Designing a minibinder for a bacterial VOC family protein

The target is a bacterial VOC family protein with this sequence: MLAEIMVVDFDPAVRWYGSFFGRPPDRRPMDGLVEWQLTDGGGLQLFRKADCRGGVNVTIAVDDVDAHLATLAERGISGETFDTPSGQLRLATLRDPEGNTITLAQGLQP

The starting binder has this sequence: MKKKKPSILRVKLEDGTEYPVLVFGNLALLQVIGGFFYEVMAETRKELEKKLKKLIKKLLKAGKFPPPSGNAVFVVDDL

Here is the predicted structure of the unmutated complex.
């Protein structure tokens, strides 16, 4: 699966996602296009497009939402966690500079 | 303590469009436009898929659900 994120302000977006992932892009297939690989068959792509901004949801299941937020805070990215009404999930919702939503999700189990 | 492993359930509509949905055991997390979400539960994976298909169709009709390109889901070991 490839998450395609079109951004107006490419360089600031590349810096934000570089901070979010804690590393520079894994690939730069062409000018104005970079990628981070998240799974064997997929990842996140940033593509510069002058009149396209926001509206993308990316949801990432992680083992420990609080630990990831602590790491992100050290990189200048802040967020808050909350538990869902069922009590089974902990979520953290982040906004990129272009208005896209990144949600970290953790299964809570005894 | 056993960890509940997340997985991705791909919900296919009649037009062939597939929507990835994050699932923890019998609980699905469905993100929608506006920062809202739904928790959907069922006893079996087939029942869960049916509930999700109905909900996604309802949300699409109401203009509250993004297309697959605007709604990506990942399960990663190390972010």
């Amino acid at each position: 699966m490839l998450a395609e994120i079109m951004v107006v302000d490419f360089d600031p977006a590349v810096r934000w996602y570089g901070s979010f992932f804690g590393r520079p892009p894994d690939r730069r297939p062409m000018d104005g296009l970079v990628e981070w690989q998240l799974t064997d068959g997929g990842g996140l792509q940033l593509f510069r497009k002058a009149d396209c901004r926001g509206g993308v949801n990316v949801t990432i299941a992680v083992d420990d939402v609080d630990a990831h937020l602590a790491t992100l805070a050290e990189r200048g990215i802040s967020g808050e966690t909350f538990d869902t009404p069922s009590g089974q999930l902990r979520l953290a919702t982040l906004r990129d500079p272009e208005g896209n939503t990144i949600t970290l999700a953790q299964g809570l189990q005894p | 303590m056993k960890k509940k492993k997340p997985s991705i359930l791909r919900v296919k509509l009649e037009d062939g469009t597939e929507y990835p949905v994050l699932v923890f055991g019998n609980l699905a997390l469905l993100q929608v436009i506006g920062g809202f979400f739904y928790e959907v539960m069922a006893e079996t994976r087939k029942e869960l898929e049916k509930k999700l298909k109905k909900l996604i169709k309802k949300l699409l009709k109401a203009g509250k659900f993004p297309p697959p390109s605007g709604n990506a889901v990942f399960v990663v070991d190390d972010l």

Every structure and outcome here is a computed prediction, and none is a laboratory measurement.

If M1W/K4T/G70Q/L79H were made in the starting binder, would binding suffer? No, it is predicted to hold steady. The binder's Leu79 lies against target Phe20, Phe21, Ile60, Val62 and His68, whereas the more polar His79 finds no lasting contact. Meanwhile, binder Trp1 and Thr4 reach the target around Gln109, and binder Gln70 meets target Val56. These gains may offset the loss. The starting design remains the current lead.

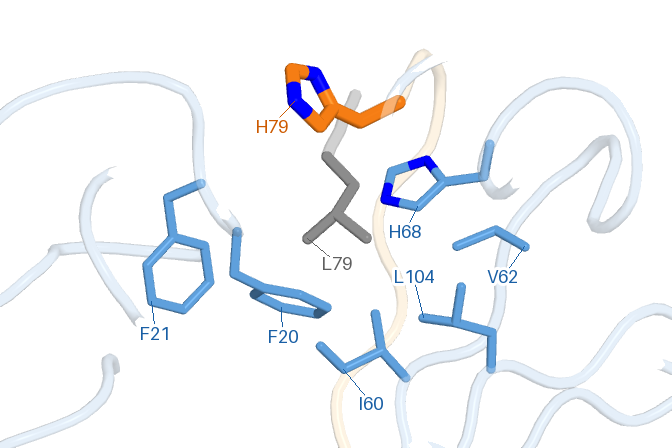
L79H near target Phe20, Phe21, Ile60, Val62 and His68, with the old side chain gray, the new one orange and target residues blue. Throughout, dashed lines are the polar contacts of just the one model drawn; the text follows the consensus of the predictions, so the two can differ.

True or false: the M1F/L27K variant would outperform the current lead? False, it is predicted to underperform. Binder position 1 has little contact before or after. On the binder's third strand, Leu27 touches target Gln88 and Leu89, while Lys27 hydrogen-bonds to Gln88 but leaves Leu89. Losing that hydrophobic contact is a plausible cause, though the trial does not separate the substitutions.

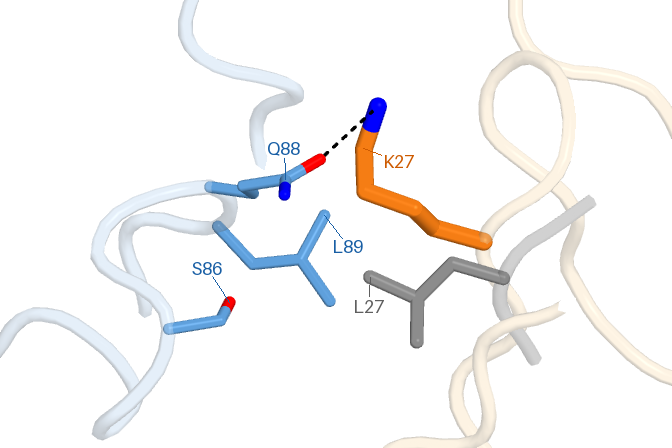
L27K beside target Ser86, Gln88 and Leu89.

Say we engineer Q31S into the binder: gain, loss or no real change in predicted binding? No real change. Gln31, also on the third strand, rests on target Thr103 and hydrogen-bonds to it. The shorter Ser31 bonds to target Thr59 and, through its backbone, to target Asn57, apparently an even trade.

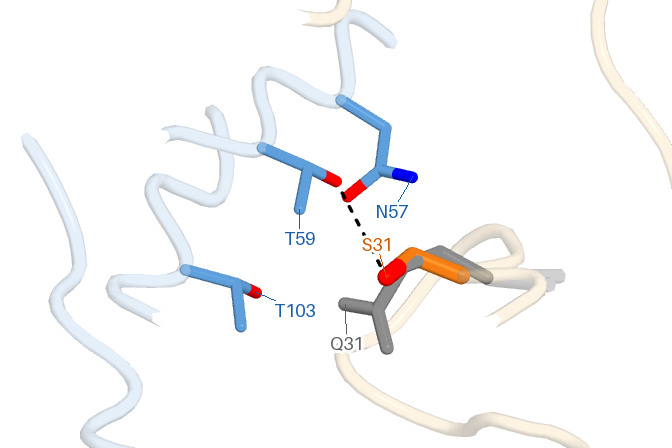
Q31S with target Asn57, Thr59 and Thr103.

Does M1Q/G70K gain or lose affinity compared with the current lead? It gains predicted affinity and becomes the current lead. Binder Gln1 has no stable contact. In the loop before the binder's fifth strand, Lys70 keeps glycine's backbone hydrogen bond to target Asn57 and adds a side chain that lies against target Val56. That contact may help, although Gln70 made it too in a variant that only tied, and neither substitution is tested alone.

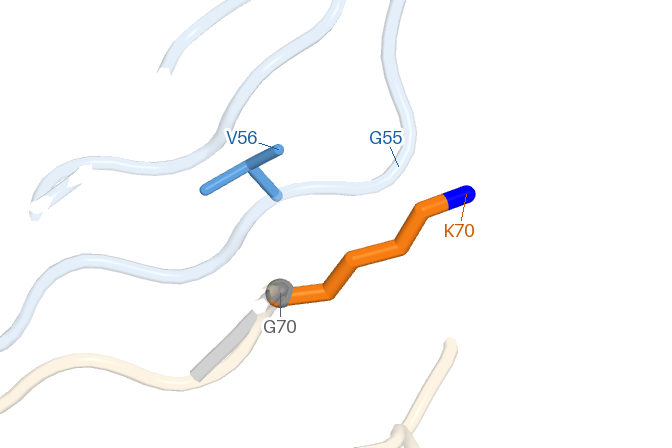
G70K next to target Gly55 and Val56.

If L27K/V73I were made, would binding suffer? Yes, the model expects it to. Valine and isoleucine at binder position 73 both merely graze the target. Lys27 again gives up target Leu89 for a hydrogen bond to Gln88, and binder Phe37 and Glu39 again lose contacts with the target's loop at Pro85 and Ser86. The repeated pattern points toward Lys27 as the cause.

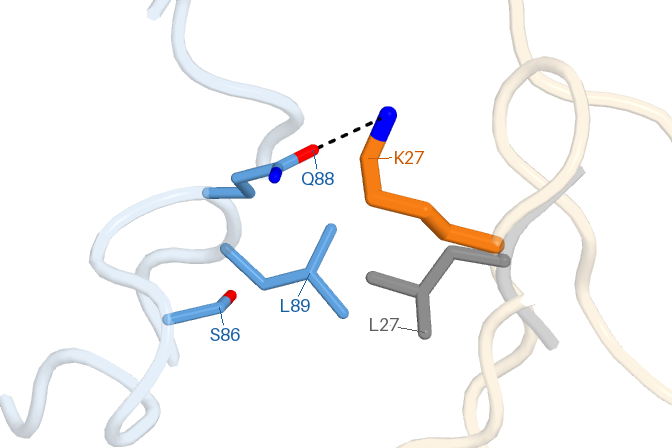
L27K alongside target Ser86, Gln88 and Leu89.

True or false: K4L would outperform the current lead? False, the two are predicted to tie. In this lead, binder Lys4 only brushes target Leu108 and Gln109, and Leu4 sits just as loosely nearby. With so little contact, swapping a charge for a hydrophobic group seems to matter little.

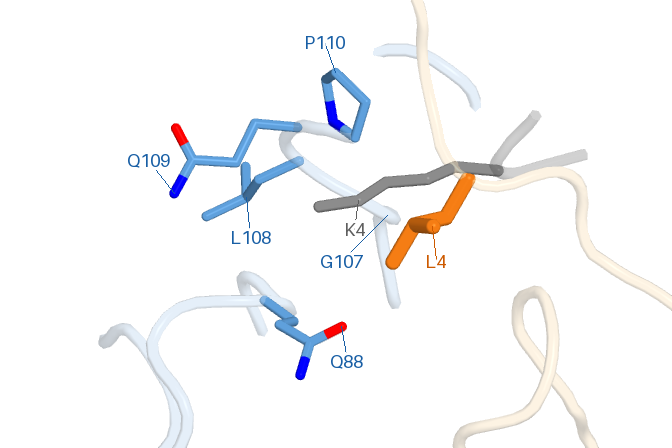
K4L near target Gln88, Gly107, Leu108, Gln109 and Pro110.

Suppose we introduce F37M/A72W: gain, loss or no real change? No real change in predicted binding. Phe37, on the binder's fourth strand, covers target Phe82, Thr84, Pro85 and Leu91, while Met37 makes only glancing contact. On the fifth strand, Trp72 extends alanine's contact with target Ala3 to Met1, Leu2 and Val58. The effects may cancel, or both may be small.

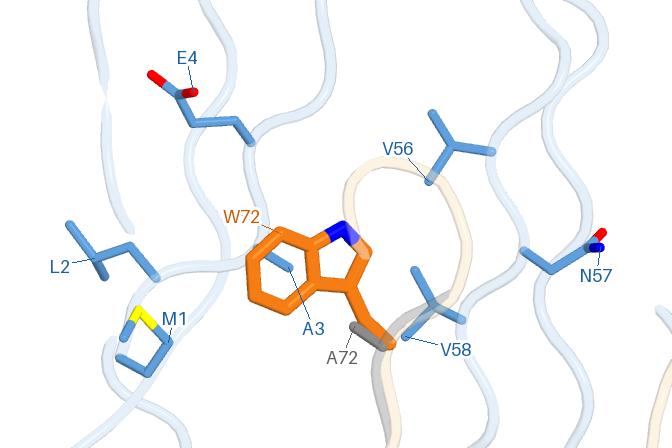
A72W with target Met1, Leu2, Ala3 and Val58.

Would P6V/K70D/N71Q/A72K gain or lose affinity against the current lead? It loses affinity in the prediction. Binder Val6 largely lets go of target Ala61, Asp70 drops the contact with target Val56, and Gln71 lacks asparagine's hydrogen bond to target Asn57. Binder Lys72 keeps the backbone pairing and touches target Met1 and Ala3. Several small losses may add up, despite a new salt bridge from binder Lys3 to target Asp63.

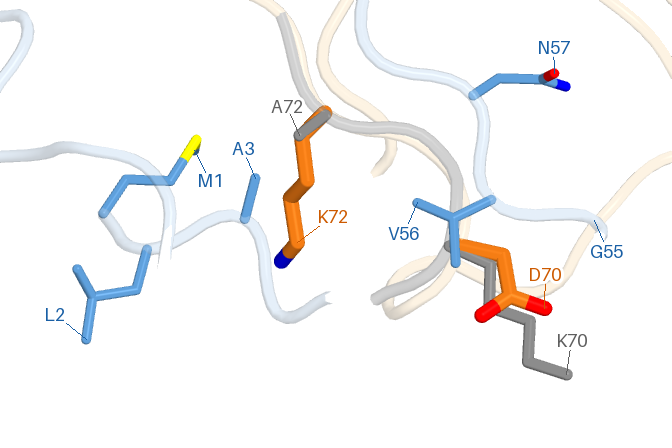
A72K and K70D near target Met1, Ala3, Val56 and Asn57.

If Q31N were made, would binding suffer? No, computed binding holds steady. The binder's Asn31 still touches target Thr103 but moves its hydrogen bond from there to target Thr59. As with serine, exchanging one polar partner for another appears to bring no advantage.

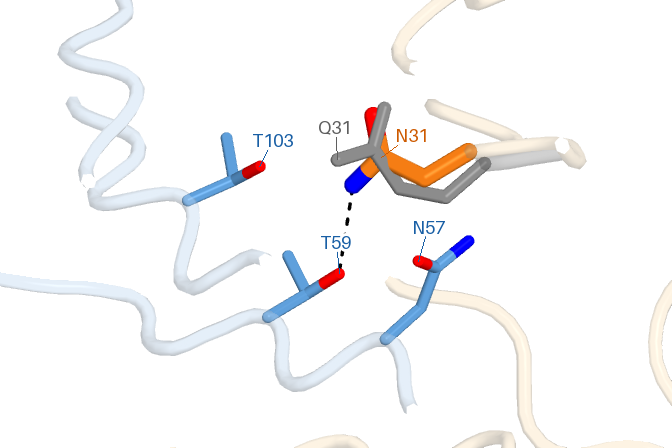
Q31N among target Asn57, Thr59 and Thr103.

True or false: F74T would outperform the current lead? False, it underperforms in the model. Phe74, on the binder's fifth strand, fills a largely hydrophobic pocket formed by target Met1, Ala3, Leu38, Gly43, Val58 and Ile60. Thr74 keeps the backbone hydrogen bonds to target Thr59 and Ala61, but its side chain reaches only Ile60, probably leaving much of the pocket empty.

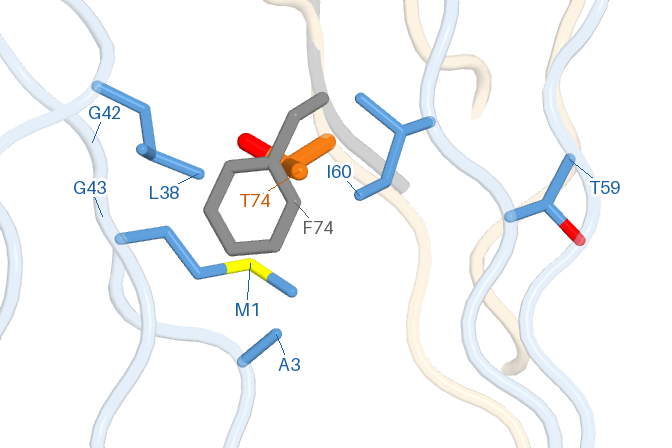
F74T with target Met1, Ala3, Leu38, Gly43 and Ile60.

Say we put F74H into the binder: gain, loss or no real change? A predicted loss. His74 preserves the backbone pairing and touches target Leu38, Gly42, Gly43 and Ile60, but misses Met1, Ala3 and Val58. A ring alone seems insufficient, since histidine is smaller and more polar than phenylalanine.

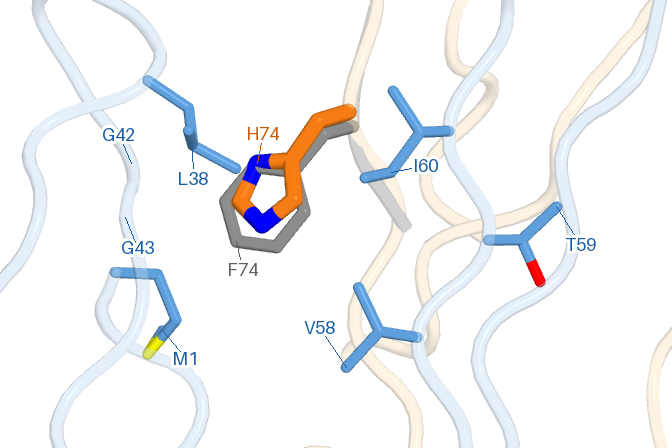
F74H with target Met1, Leu38, Gly42, Gly43, Val58 and Ile60.

Does Q31I gain or lose affinity relative to the current lead? It is predicted to gain, and it becomes the current lead. Binder Ile31 replaces glutamine's hydrogen bond to target Thr103 with nonpolar packing on that residue, and its backbone bonds to target Asn57. Threonine carries a methyl group as well as a hydroxyl, which may be why isoleucine suits this spot better than glutamine, serine or asparagine.

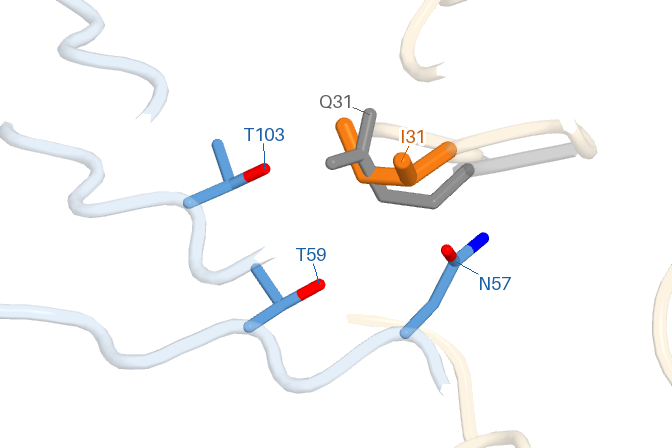
Q31I against target Asn57, Thr59 and Thr103.

If I31V/P66K/N71Y/V73T were made, would binding suffer? Yes, predicted binding weakens. Binder Val31 stays on target Thr103 but loses the backbone bond to target Asn57. Binder Lys66 gains contact with target Gly55 and Asn57, Tyr71 also settles on Asn57, and Thr73 remains peripheral. The contacts offer no clear explanation, and no single substitution can be blamed.

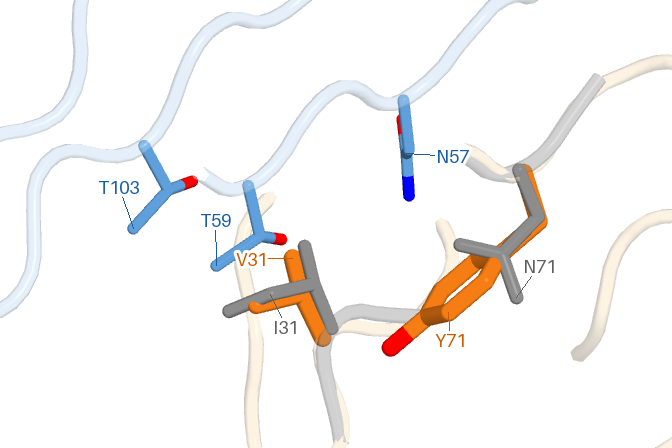
I31V and N71Y near target Asn57, Thr59 and Thr103.

True or false: L22M/G35L/F37Y/F74Y would outperform the current lead? False, it is expected to underperform. Binder Met22 adds contact with target Thr59, and Leu35 with target Thr93, but Tyr37 leaves target Pro85 and Leu91. Binder Tyr74 occupies the pocket and hydrogen-bonds to the backbone of target Ala3 and Gly43, while binder Ile31 and Val76 lose backbone bonds. Burying a hydroxyl may be costly, but the trial cannot isolate that effect.

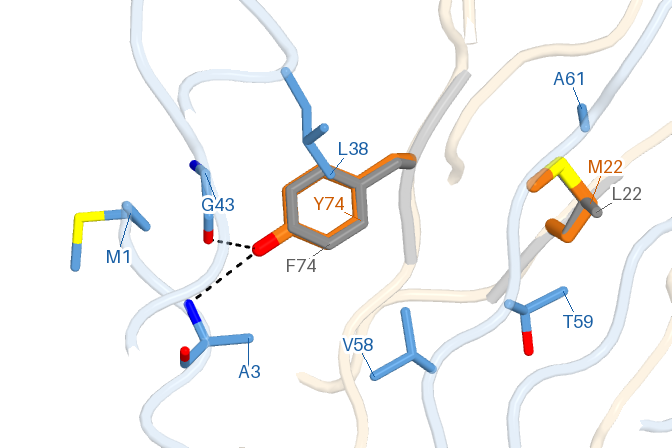
F74Y and L22M with target Ala3, Leu38, Gly43, Val58, Thr59 and Ala61.

Suppose we make N71Q: gain, loss or no real change? No real change is predicted. In this lead, binder Asn71 only skims target Met1 and Asn57, and Gln71 likewise skims target Val56 and Asn57. Lengthening such a lightly engaged amide seems to make little difference.

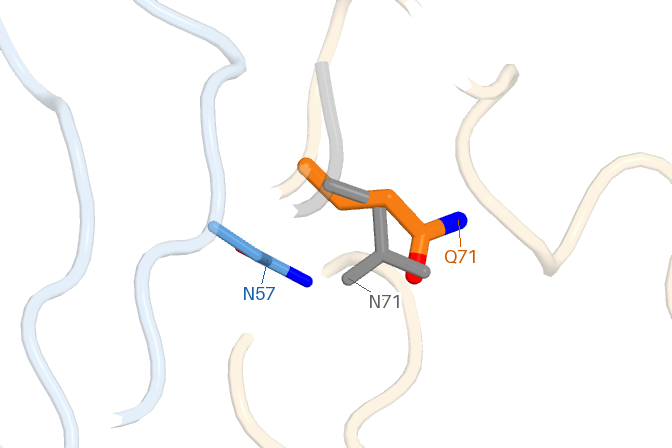
N71Q beside target Asn57.

Would F37P/A72N/D77P/D78N gain or lose affinity compared with the current lead? It gains computed affinity and takes over as the current lead. Binder Pro37 retains target Phe82 and Leu91 but releases Thr84 and Pro85. Binder Asn72 trades target Met1 for Val58 and adds a hydrogen bond to the backbone of target Asn57. Binder Pro77 forms a backbone bond with target Asp63, while position 78 stays free. Tighter pairing and less negative charge near Asp63 could both help, but the credit belongs to the set.

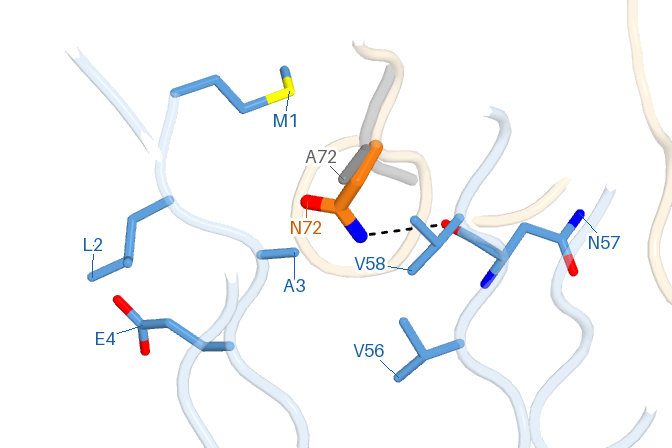
A72N with target Ala3, Val56, Asn57 and Val58.

If F74V were made, would binding suffer? Yes, according to the prediction. Binder Val74 loses the pocket contacts and the backbone bonds to target Thr59 and Ala61, keeping only a faint touch on Thr59. Valine is hydrophobic, so the result suggests that this pocket also needs phenylalanine's size and shape.

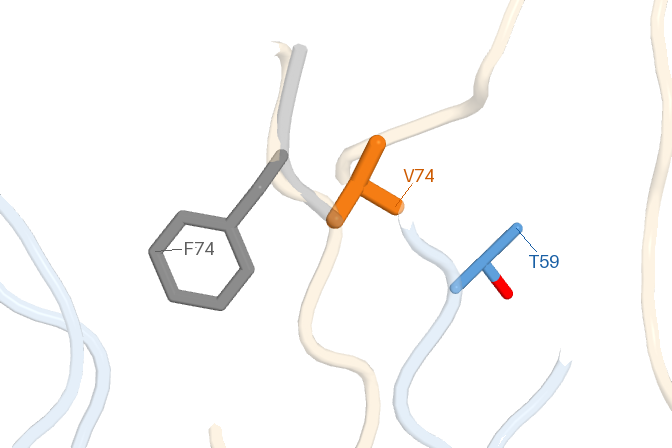
F74V near target Thr59, with the old binder laid onto the new pose.

True or false: F24K/N72A would outperform the current lead? False, the model has them tied. Phe24, on the binder's second strand, contacts target Ala61, Leu89, Ala105 and Gly107, whereas Lys24 hydrogen-bonds to the backbone of target Gln109. Binder Ala72 loses asparagine's extra hydrogen bond but keeps the strand pairing. The contacts do not explain why so much lost packing is tolerated.

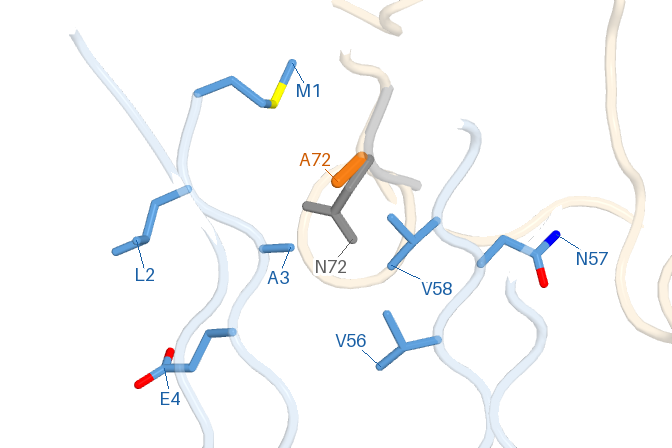
N72A with target Met1, Ala3, Asn57 and Val58.

Say we engineer K4L/L79A into the binder: gain, loss or no real change? A loss in predicted binding. Binder Leu4 touches target Gln88 without lysine's hydrogen bond. Binder Ala79 keeps target Val62 and gains a backbone bond to Asp63, but cannot reach Phe20, Phe21, Ile60 or His68. K4L was neutral in an earlier lead, so Ala79 is the likelier cause, although His79 lost these contacts in a variant whose other substitutions may have compensated.

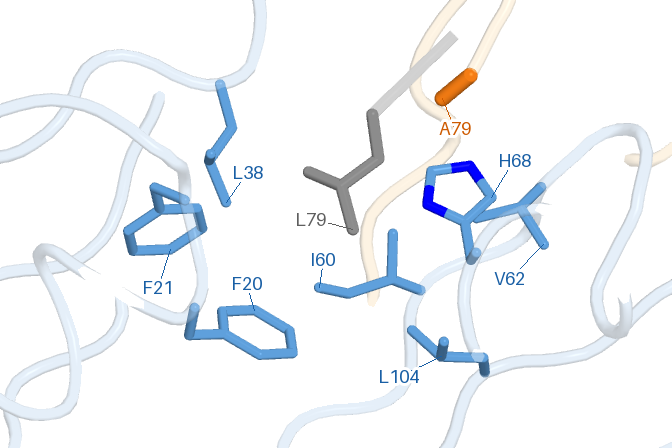
L79A near target Phe20, Phe21, Ile60, Val62 and His68.

The best design overall carries M1Q/Q31I/F37P/G70K/A72N/D77P/D78N. It is predicted to bind far better than the starting binder, and its modelled interface is confident. Its sequence is: QKKKKPSILRVKLEDGTEYPVLVFGNLALLIVIGGFPYEVMAETRKELEKKLKKLIKKLLKAGKFPPPSKNNVFVVPNL

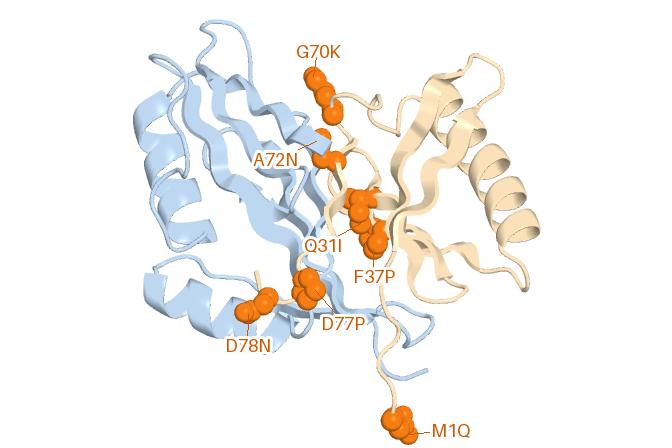
The whole final complex, with the target pale blue, the binder pale orange and side chains that differ from the start as orange spheres.

For this target, the predictions favor a binder whose backbone, from positions 70 to 77, pairs with target Asn57, Thr59, Ala61 and Asp63. The clearest side-chain preference is binder Phe74, in the pocket around target Leu38, Val58 and Ile60. Threonine, histidine and valine each do worse there and are best avoided. Isoleucine at binder position 31, against target Thr59 and Thr103, is favored over the polar residues tried.

With less certainty, the predictions favor hydrophobic leucines at binder position 27, against target Leu89, and position 79, against target Phe20 and Phe21, and they discourage Lys27 and Ala79. Binder Lys70, Pro37, Asn72 and Pro77 are supported only as parts of combinations. Binder positions 4 and 71 tolerate the single substitutions tried, and positions 24, 37 and 72 accept quite different side chains in some combinations. Throughout, a new hydrogen bond does not reliably make up for lost hydrophobic packing.